The target is a bacterial protein containing a co-chaperone DjlA N-terminal domain, and the sequence used here may cover just one domain of it.

Target sequence: MSGESQEKSSASFDRETYVKMLIAIARADKENGPPEYRFIRKQAIQMGVNYEKVLRETDPNFDIGTHKVSRLTAMRVLKDAIMIASMDGNFTLPEKQKIYTYAERLDIPRTDVDTLEVLVGELKALDERWKDLVAGHTDE

Starting minibinder, 93 residues: GKEKLKRQIKRIIRRIDRYIRRILRRLKKLPKEGNAKLFEQFRRLRILVNFRKLVLRKALKNNPSEEKLQGIKQHFQVLLKQAKELLAAVKAS

Predicted structure:
Amino acid sequence: MSGESQEKSSASFDRETYVKMLIAIARADKENGPPEYRFIRKQAIQMGVNYEKVLRETDPNFDIGTHKVSRLTAMRVLKDAIMIASMDGNFTLPEKQKIYTYAERLDIPRTDVDTLEVLVGELKALDERWKDLVAGHTDE
Amino acid sequence: GKEKLKRQIKRIIRRIDRYIRRILRRLKKLPKEGNAKLFEQFRRLRILVNFRKLVLRKALKNNPSEEKLQGIKQHFQVLLKQAKELLAAVKAS
């Protein structure tokens, strides 16, 4: 179910636009490859979005700043942009500056980006605890 | 070269870890009431340091360029500055 275009900035999640924006962000960095695109595909499937259709339809020059989206949609895009940037050790200071630029285009303050980075760090730590538990290495 | 950058990063991380231990010792002596901001800053610092360590570990598995290692080093330098500032703030409390 796609979100409505009516401007109630915090009320609705536009799933299709979210997927489009992540594809555009991933394409902007040539170092991204199959793992990053598989992550986006997984998100699309979980949300009932046709990934292959959206991938074909997303203009290579798609500008995330030309779409007005709810704060919920913008925050989910930025959270997952940080997730993508971190996957293969690519989350360097220049990559963080790119995420600040995306946030500006989406009307999200830098302080929210900083909070999202902490959130992603927590999610990654939780995943590491899960892996350690499965492997039998829970000595902390 | 790359090996020099890796050694520099490890050295910065060891310094950060020493600051974290010093901050923790002082925070244990402070009540959370009246100091909530310092405890939150410490929580965030620890999360970010661990996250950057994970990023470094993944980068090292993928034969990182000198440019990537330099960018990772820059992030740890930012965290070292934050650790120093937090210790100073905790000492002033």
């Amino acid at each position: 179910m796609s979100g409505e275009s009516q401007e109630k900035s915090s009320a609705s999640f536009d799933r299709e636009t979210y997927v489009k924006m992540l594809i555009a962000i991933a394409r902007a960095d040539k170092e991204n490859g199959p793992p990053e695109y598989r992550f986006i595909r997984k998100q699309a499937i979980q949300m009932g979005v046709n990934y292959e259709k959206v991938l074909r339809e997303t203009d290579p020059n798609f500008d995330i700043g030309t779409h007005k989206v709810s704060r919920l949609t913008a925050m989910r895009v930025l959270k997952d942009a940080i997730m993508i940037a971190s996957m293969d050790g690519n989350f360097t200071l220049p990559e963080k500056q790119k995420i600040y630029t995306y946030a500006e285009r989406l009307d999200i303050p830098r302080t929210d980006v900083d909070t999202l980075e902490v959130l992603v760090g927590e999610l990654k730590a939780l995943d590491e605890r899960w892996k350690d538990l499965v492997a039998g290495h829970t000595d902390e | 070269g790359k090996e020099k950058l890796k050694r520099q990063i490890k050295r910065i991380i060891r310094r950060i870890d020493r600051y974290i231990r010093r901050i923790l010792r002082r925070l244990k002596k402070l009540p959370k009431e009246g100091n909530a901001k310092l405890f939150e800053q410490f929580r965030r610092l620890r999360i970010l340091v661990n996250f950057r360590k994970l990023v470094l570990r993944k980068a090292l598995k993928n034969n990182p360029s000198e440019e990537k290692l330099q960018g990772i080093k820059q992030h740890f330098q930012v965290l070292l500055k934050q650790a120093k500032e937090l210790l100073a703030a905790v000492k002033a409390s």

The site has two parts. A target helix presents V118 and G121 among the acidic E117, E122 and E128, and beside it a loop runs from D88 through F91 to T92, leading into the helix that carries L93 and K96. The binder's second helix lays I47, L48, F51 and V55 across this surface, flanked by arginines, while its third helix meets the region around the loop.

All structures and binding outcomes described here come from computation, not measurement. Each candidate is built on the current lead and ranked against it, beginning with the starting design.

## Candidate 1: L48M, R52P, K58L

With L48M, R52P and K58L in the second helix, predicted binding is far weaker. In the current lead, L48 rests on target E117 and V118, R52 forms a salt bridge with E117, and K58 sits near the like-charged target K124. The candidate has no reliable pose to compare. Proline disrupting the helix is a plausible cause, but the changes cannot be separated.

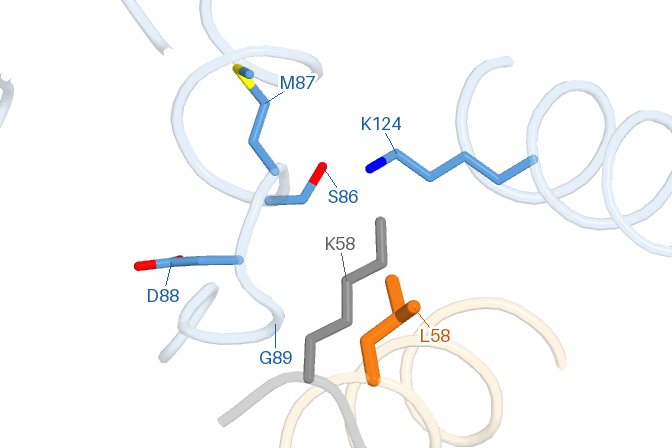
Binder change K58L, with the old side chain in gray, the new one in orange, and target S86, M87, D88, G89 and K124 in blue. Each close-up shows one of several predicted models, with close polar atoms joined by dashes; only those that persist from model to model count as bonds in the text.

## Candidate 2: I47N

I47N alone makes predicted affinity fall sharply. The isoleucine covers target V118, G121 and E122, and with asparagine the binder cannot be placed with confidence. Glycine leaves a shallow hollow on the target helix, and a polar amide there probably gives up water without finding good hydrogen-bond partners.

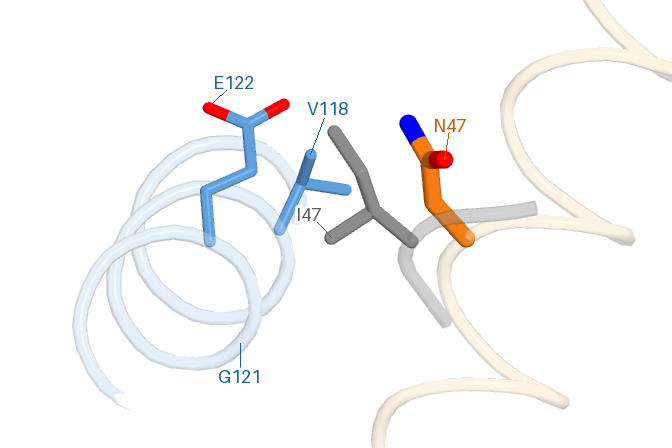
Binder change I47N beside target V118, G121 and E122.

## Candidate 3: R43H, A59S

Together, R43H and A59S are predicted to impair binding. Binder R43 pairs with target E122, which the shorter, mostly neutral histidine only grazes. Farther along the second helix, serine sits against target G89 as alanine does. The lost salt bridge is the likelier cause, though neither change is tested alone.

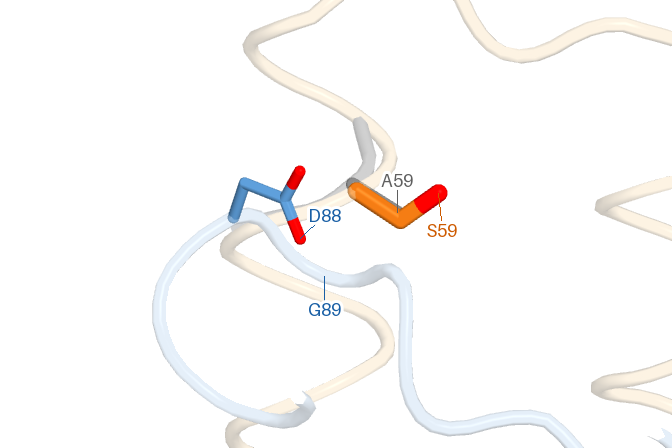
Binder change A59S near target D88 and G89.

## Candidate 4: V55Y

V55Y is predicted to be strongly deleterious. The valine lies against G89 and F91 of the target loop, and no dependable complex emerges with tyrosine. The large ring may simply lack room where the binder helix passes so close to the loop.

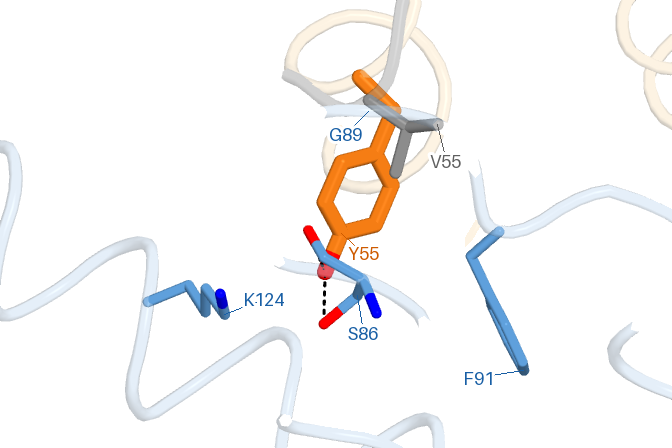
Binder change V55Y with target S86, G89, F91 and K124.

## Candidate 5: R57Y

Predicted affinity falls with R57Y. The arginine forms a salt bridge with target E128, whereas tyrosine finds no lasting partner. Binder L54 also loses contact with target K124, and binder K68 loses its hydrogen bond to target N90. This acidic edge of the site appears to suit a long, positive side chain.

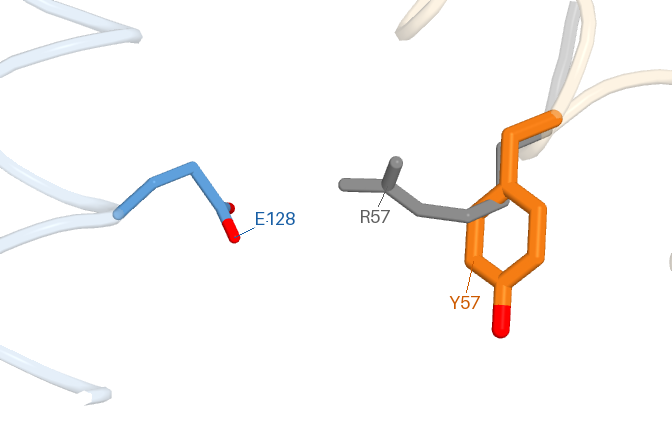
Binder change R57Y opposite target E128.

## Candidate 6: R44T, F51Y, A59H

Combining R44T, F51Y and A59H is predicted to diminish binding greatly. In the current lead, R44 hydrogen-bonds to target T115 and touches V118, and A59 meets target G89. Binder F51 nestles among target I82, S86, F91, E117, V120, G121 and K124. Burying a hydroxyl in that pocket could be costly, but with simultaneous changes and no trustworthy pose, this remains a guess.

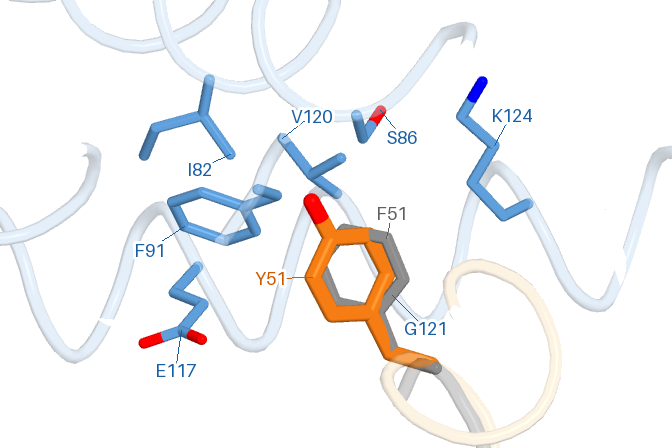
Binder change F51Y, laid onto the earlier design's pose, among target I82, S86, F91, E117, V120, G121 and K124.

## Candidate 7: R52Q, I72T

With R52Q and I72T, predicted binding is much stronger, and this candidate becomes the current lead. Binder R52 pairs with target E117 but also lies near the positive K96; glutamine instead hydrogen-bonds to the backbone of target F91. On the third helix, I72 only brushes target G89 and T92, while threonine hydrogen-bonds to N90.

Nearby contacts rearrange, with binder K68, for example, gaining a salt bridge to target E95 and losing its hydrogen bond to N90. Relief of charge repulsion and a better polar match to the loop may both contribute, in unknown shares.

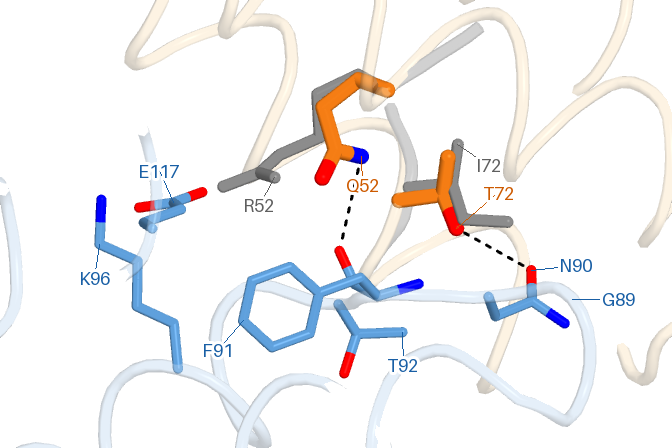
Binder changes R52Q and I72T with target G89, N90, F91, T92, K96 and E117.

## Candidate 8: R57W

R57W is predicted to be deleterious. The salt bridge to target E128 disappears, and tryptophan makes no persistent contact in its place. As with tyrosine, aromatic bulk seems a poor substitute for complementary charge.

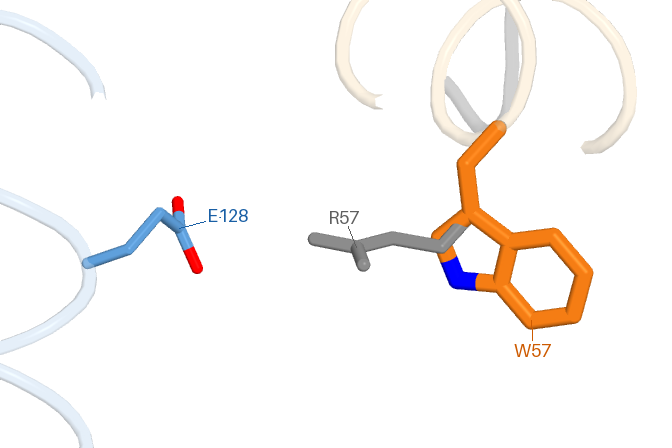
Binder change R57W opposite target E128.

## Candidate 9: I47Y, V55T, R57Y

Predicted affinity falls steeply with I47Y, V55T and R57Y. In the current lead, these positions meet the target's G121 hollow, its G89 to F91 stretch and E128, respectively; the candidate's placement is uncertain. R57Y is already unfavorable alone in the starting design, and tyrosine at position 47 may add crowding against the target helix. The effect of V55T is unresolved.

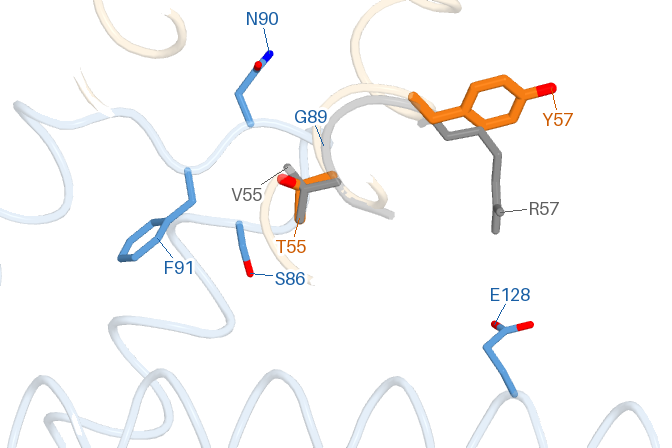
Binder changes V55T and R57Y with target S86, G89, N90, F91 and E128.

## Candidate 10: H75Y

H75Y, in the third helix, is predicted to impair binding severely. The histidine fits among target F91, T92, L93 and K96, hydrogen-bonding to the F91 backbone and to E117. Tyrosine bonds to K96 and E117 but gives up the backbone bond.

Target L93 also loses its backbone hydrogen bond with binder G71 and its contact with binder Q74. The longer side chain probably displaces the third helix, at a cost its own hydrogen bonds do not repay.

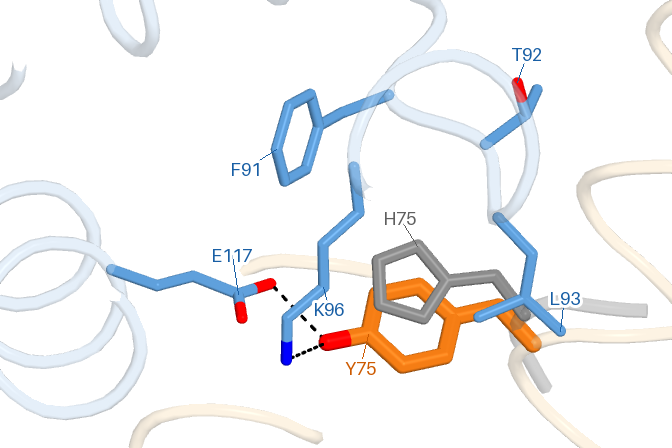
Binder change H75Y among target F91, T92, L93, K96 and E117.

## Candidate 11: L48M

Predicted binding is weaker with L48M. Methionine touches target E117 and V118 just as leucine does, but binder H75 loses its hydrogen bond to E117. The direct contacts explain little, although the more flexible methionine may cost more to hold in place.

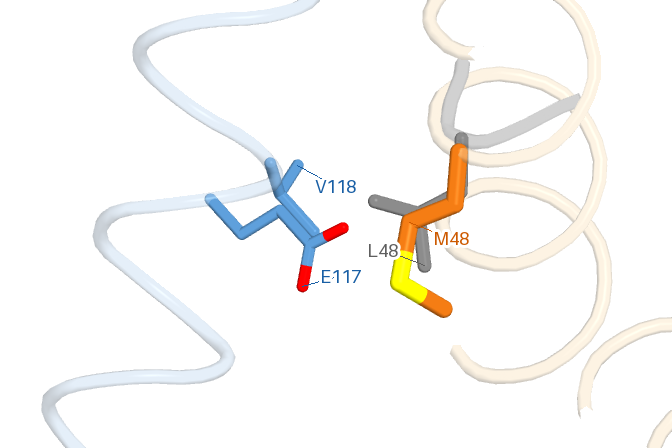
Binder change L48M against target E117 and V118.

## Candidate 12: F51Y, L54N, V55L

The set F51Y, L54N and V55L is predicted to be highly deleterious. It alters the binder's pocket-filling ring, the leucine against target E128 and the valine against the target loop, and it yields no credible pose. Both candidates carrying F51Y fare very poorly, which casts suspicion on the hydroxyl without isolating it.

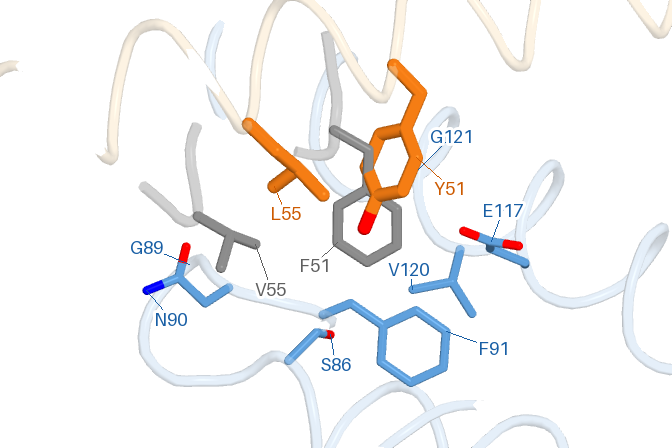
Binder changes F51Y and V55L with target S86, G89, N90, F91, E117, V120 and G121.

## Candidate 13: T72H

T72H is predicted to boost binding and joins the current lead. Threonine's hydrogen bond to target N90 gives way to one between histidine and the G89 backbone, and the ring leans on T92. Binder K68 regains its bond to target N90 while losing the salt bridge to E95. Histidine may suit this loop because it offers both a polar nitrogen and a flat packing surface.

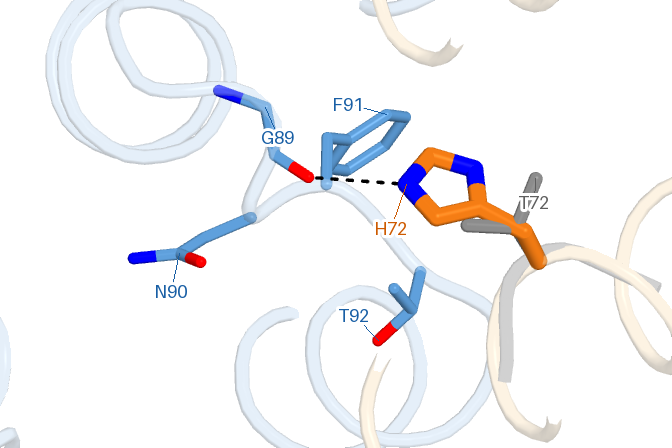
Binder change T72H beside target G89, N90, F91 and T92.

## Candidate 14: R44L, V55G, K68E

R44L, V55G and K68E make predicted binding far weaker. In the current lead, R44 touches target V118, V55 covers target G89 and F91, and K68 engages target E31 and N90. No reliable arrangement is found for the candidate. Glycine removes packing and tends to loosen helices, while glutamate would face a like charge in E31, so several causes are plausible.

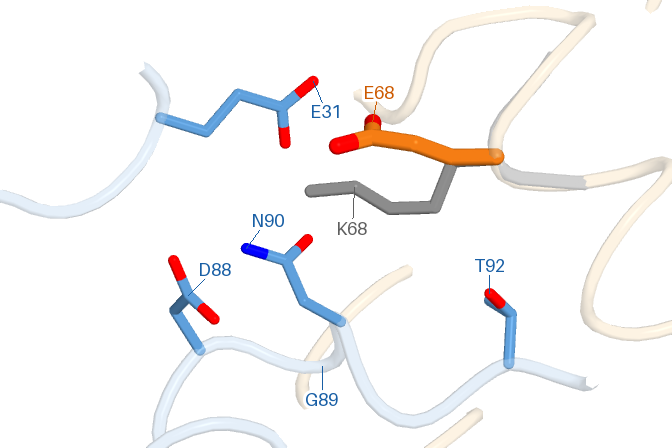
Binder change K68E, laid onto the earlier design's pose, with target E31, D88, G89, N90 and T92.

## Candidate 15: L48P, H72F

Pairing L48P with H72F is predicted to diminish binding. Proline keeps leucine's contact with target V118 but not E117, and binder H75 loses its bond to E117 too. Phenylalanine still rests on target T92 but cannot hydrogen-bond to the G89 backbone. Helix strain, the missing polar contacts or both could be responsible.

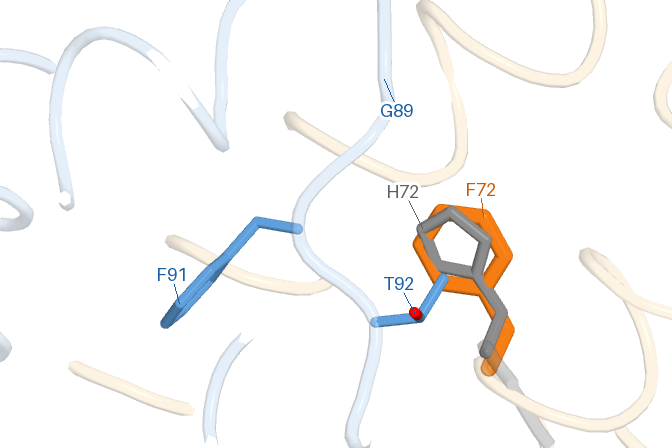
Binder change H72F beside target G89, F91 and T92.

## Candidate 16: R44Q, N62R, G71A

With R44Q, N62R and G71A, predicted affinity falls. Glutamine retains the contact with target V118, and arginine forms a salt bridge with target D88, which N62 scarcely reaches. Alanine touches target T92 and P94, but glycine's backbone hydrogen bond to L93 is gone, as is binder Q74's contact there.

Binder H75 gains a bond to the L93 backbone and loses the one to E117. The added methyl may prevent the third helix from approaching closely, though G71A is not tested alone.

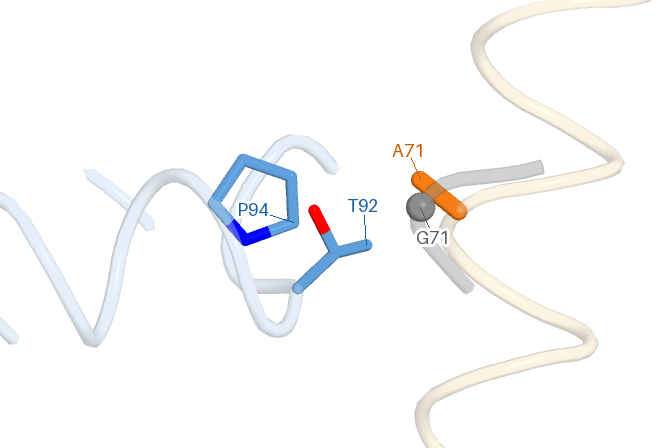
Binder change G71A near target T92 and P94.

## Candidate 17: L5I, I47V, V55N

Predicted affinity rises with L5I, I47V and V55N, and all are carried into the current lead. Position 5, in the first helix, has no stable target contact either way. Valine at 47 preserves the packing against target V118, G121 and E122, while asparagine at 55 keeps G89 and releases F91.

Binder H72 moves its hydrogen bond from target G89 to N90, binder K68 now lies against N90 without bonding to it, and binder F51 loses touch with target I82. A subtle reseating may help, but the contacts do not reveal which change matters.

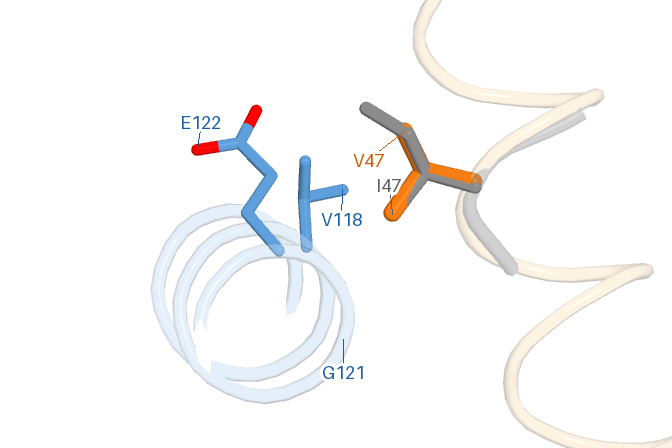
Binder change I47V against target V118, G121 and E122.

## Candidate 18: V47I, N55V, H75Y

V47I, N55V and H75Y together are predicted to impair binding greatly. The reversions keep position 47 on the target helix and restore position 55's contact with target F91. Tyrosine again lacks histidine's bond to the F91 backbone, bonding to K96 and E117 instead, and binder K58 loses contact with target D88 and G89. Given its effect alone, H75Y is the main suspect, though the reversions may add to the loss.

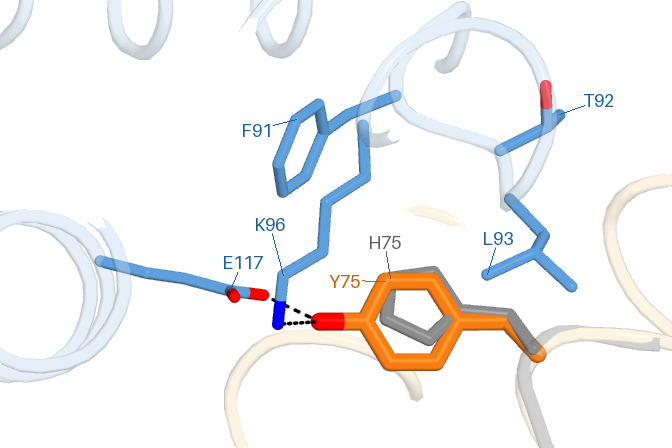
Binder change H75Y with target F91, T92, L93, K96 and E117.

## What the target wants

Candidate 17 is the best design overall, with much stronger predicted binding than the start and a confidently modelled interface. Its net changes are L5I, I47V, R52Q, V55N and I72H.

Final sequence: GKEKIKRQIKRIIRRIDRYIRRILRRLKKLPKEGNAKLFEQFRRLRVLVNFQKLNLRKALKNNPSEEKLQGHKQHFQVLLKQAKELLAAVKAS

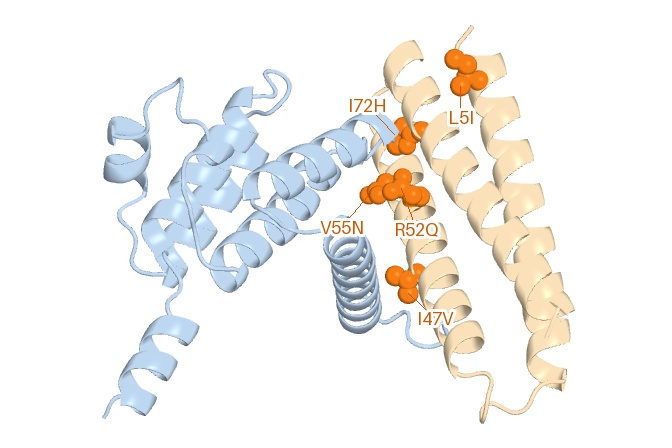
The whole final complex, with the target in pale blue, the binder in pale orange and side chains that differ from the start as orange spheres.

Against the target helix, the predictions favor a closely fitted hydrophobic strip on the binder: valine or isoleucine at 47, leucine at 48 and phenylalanine in the pocket at 51. Around it they favor complementary charges, with binder R57, R43 and K68 suited to target E128, E122 and E31. Only R57 among these charged residues is tested alone, and its salt bridge is not a steady feature of the final model.

Along the target loop, the predictions favor polar groups that meet the backbone or N90: glutamine at binder position 52 and histidines at 72 and 75. Glycine at 71 appears to allow a close backbone approach, and position 55 accommodates a compact residue such as valine or asparagine.

The clearest things to avoid in the binder are asparagine at 47, methionine at 48, tyrosine at 55 or 75, and tyrosine or tryptophan at 57. Tyrosine at 51, prolines in the second helix and charge reversal at 68 are also suspect, though seen only in combinations. An added hydrogen bond or salt bridge does not ensure higher predicted affinity, particularly when the fit along target F91 to L93 is disturbed.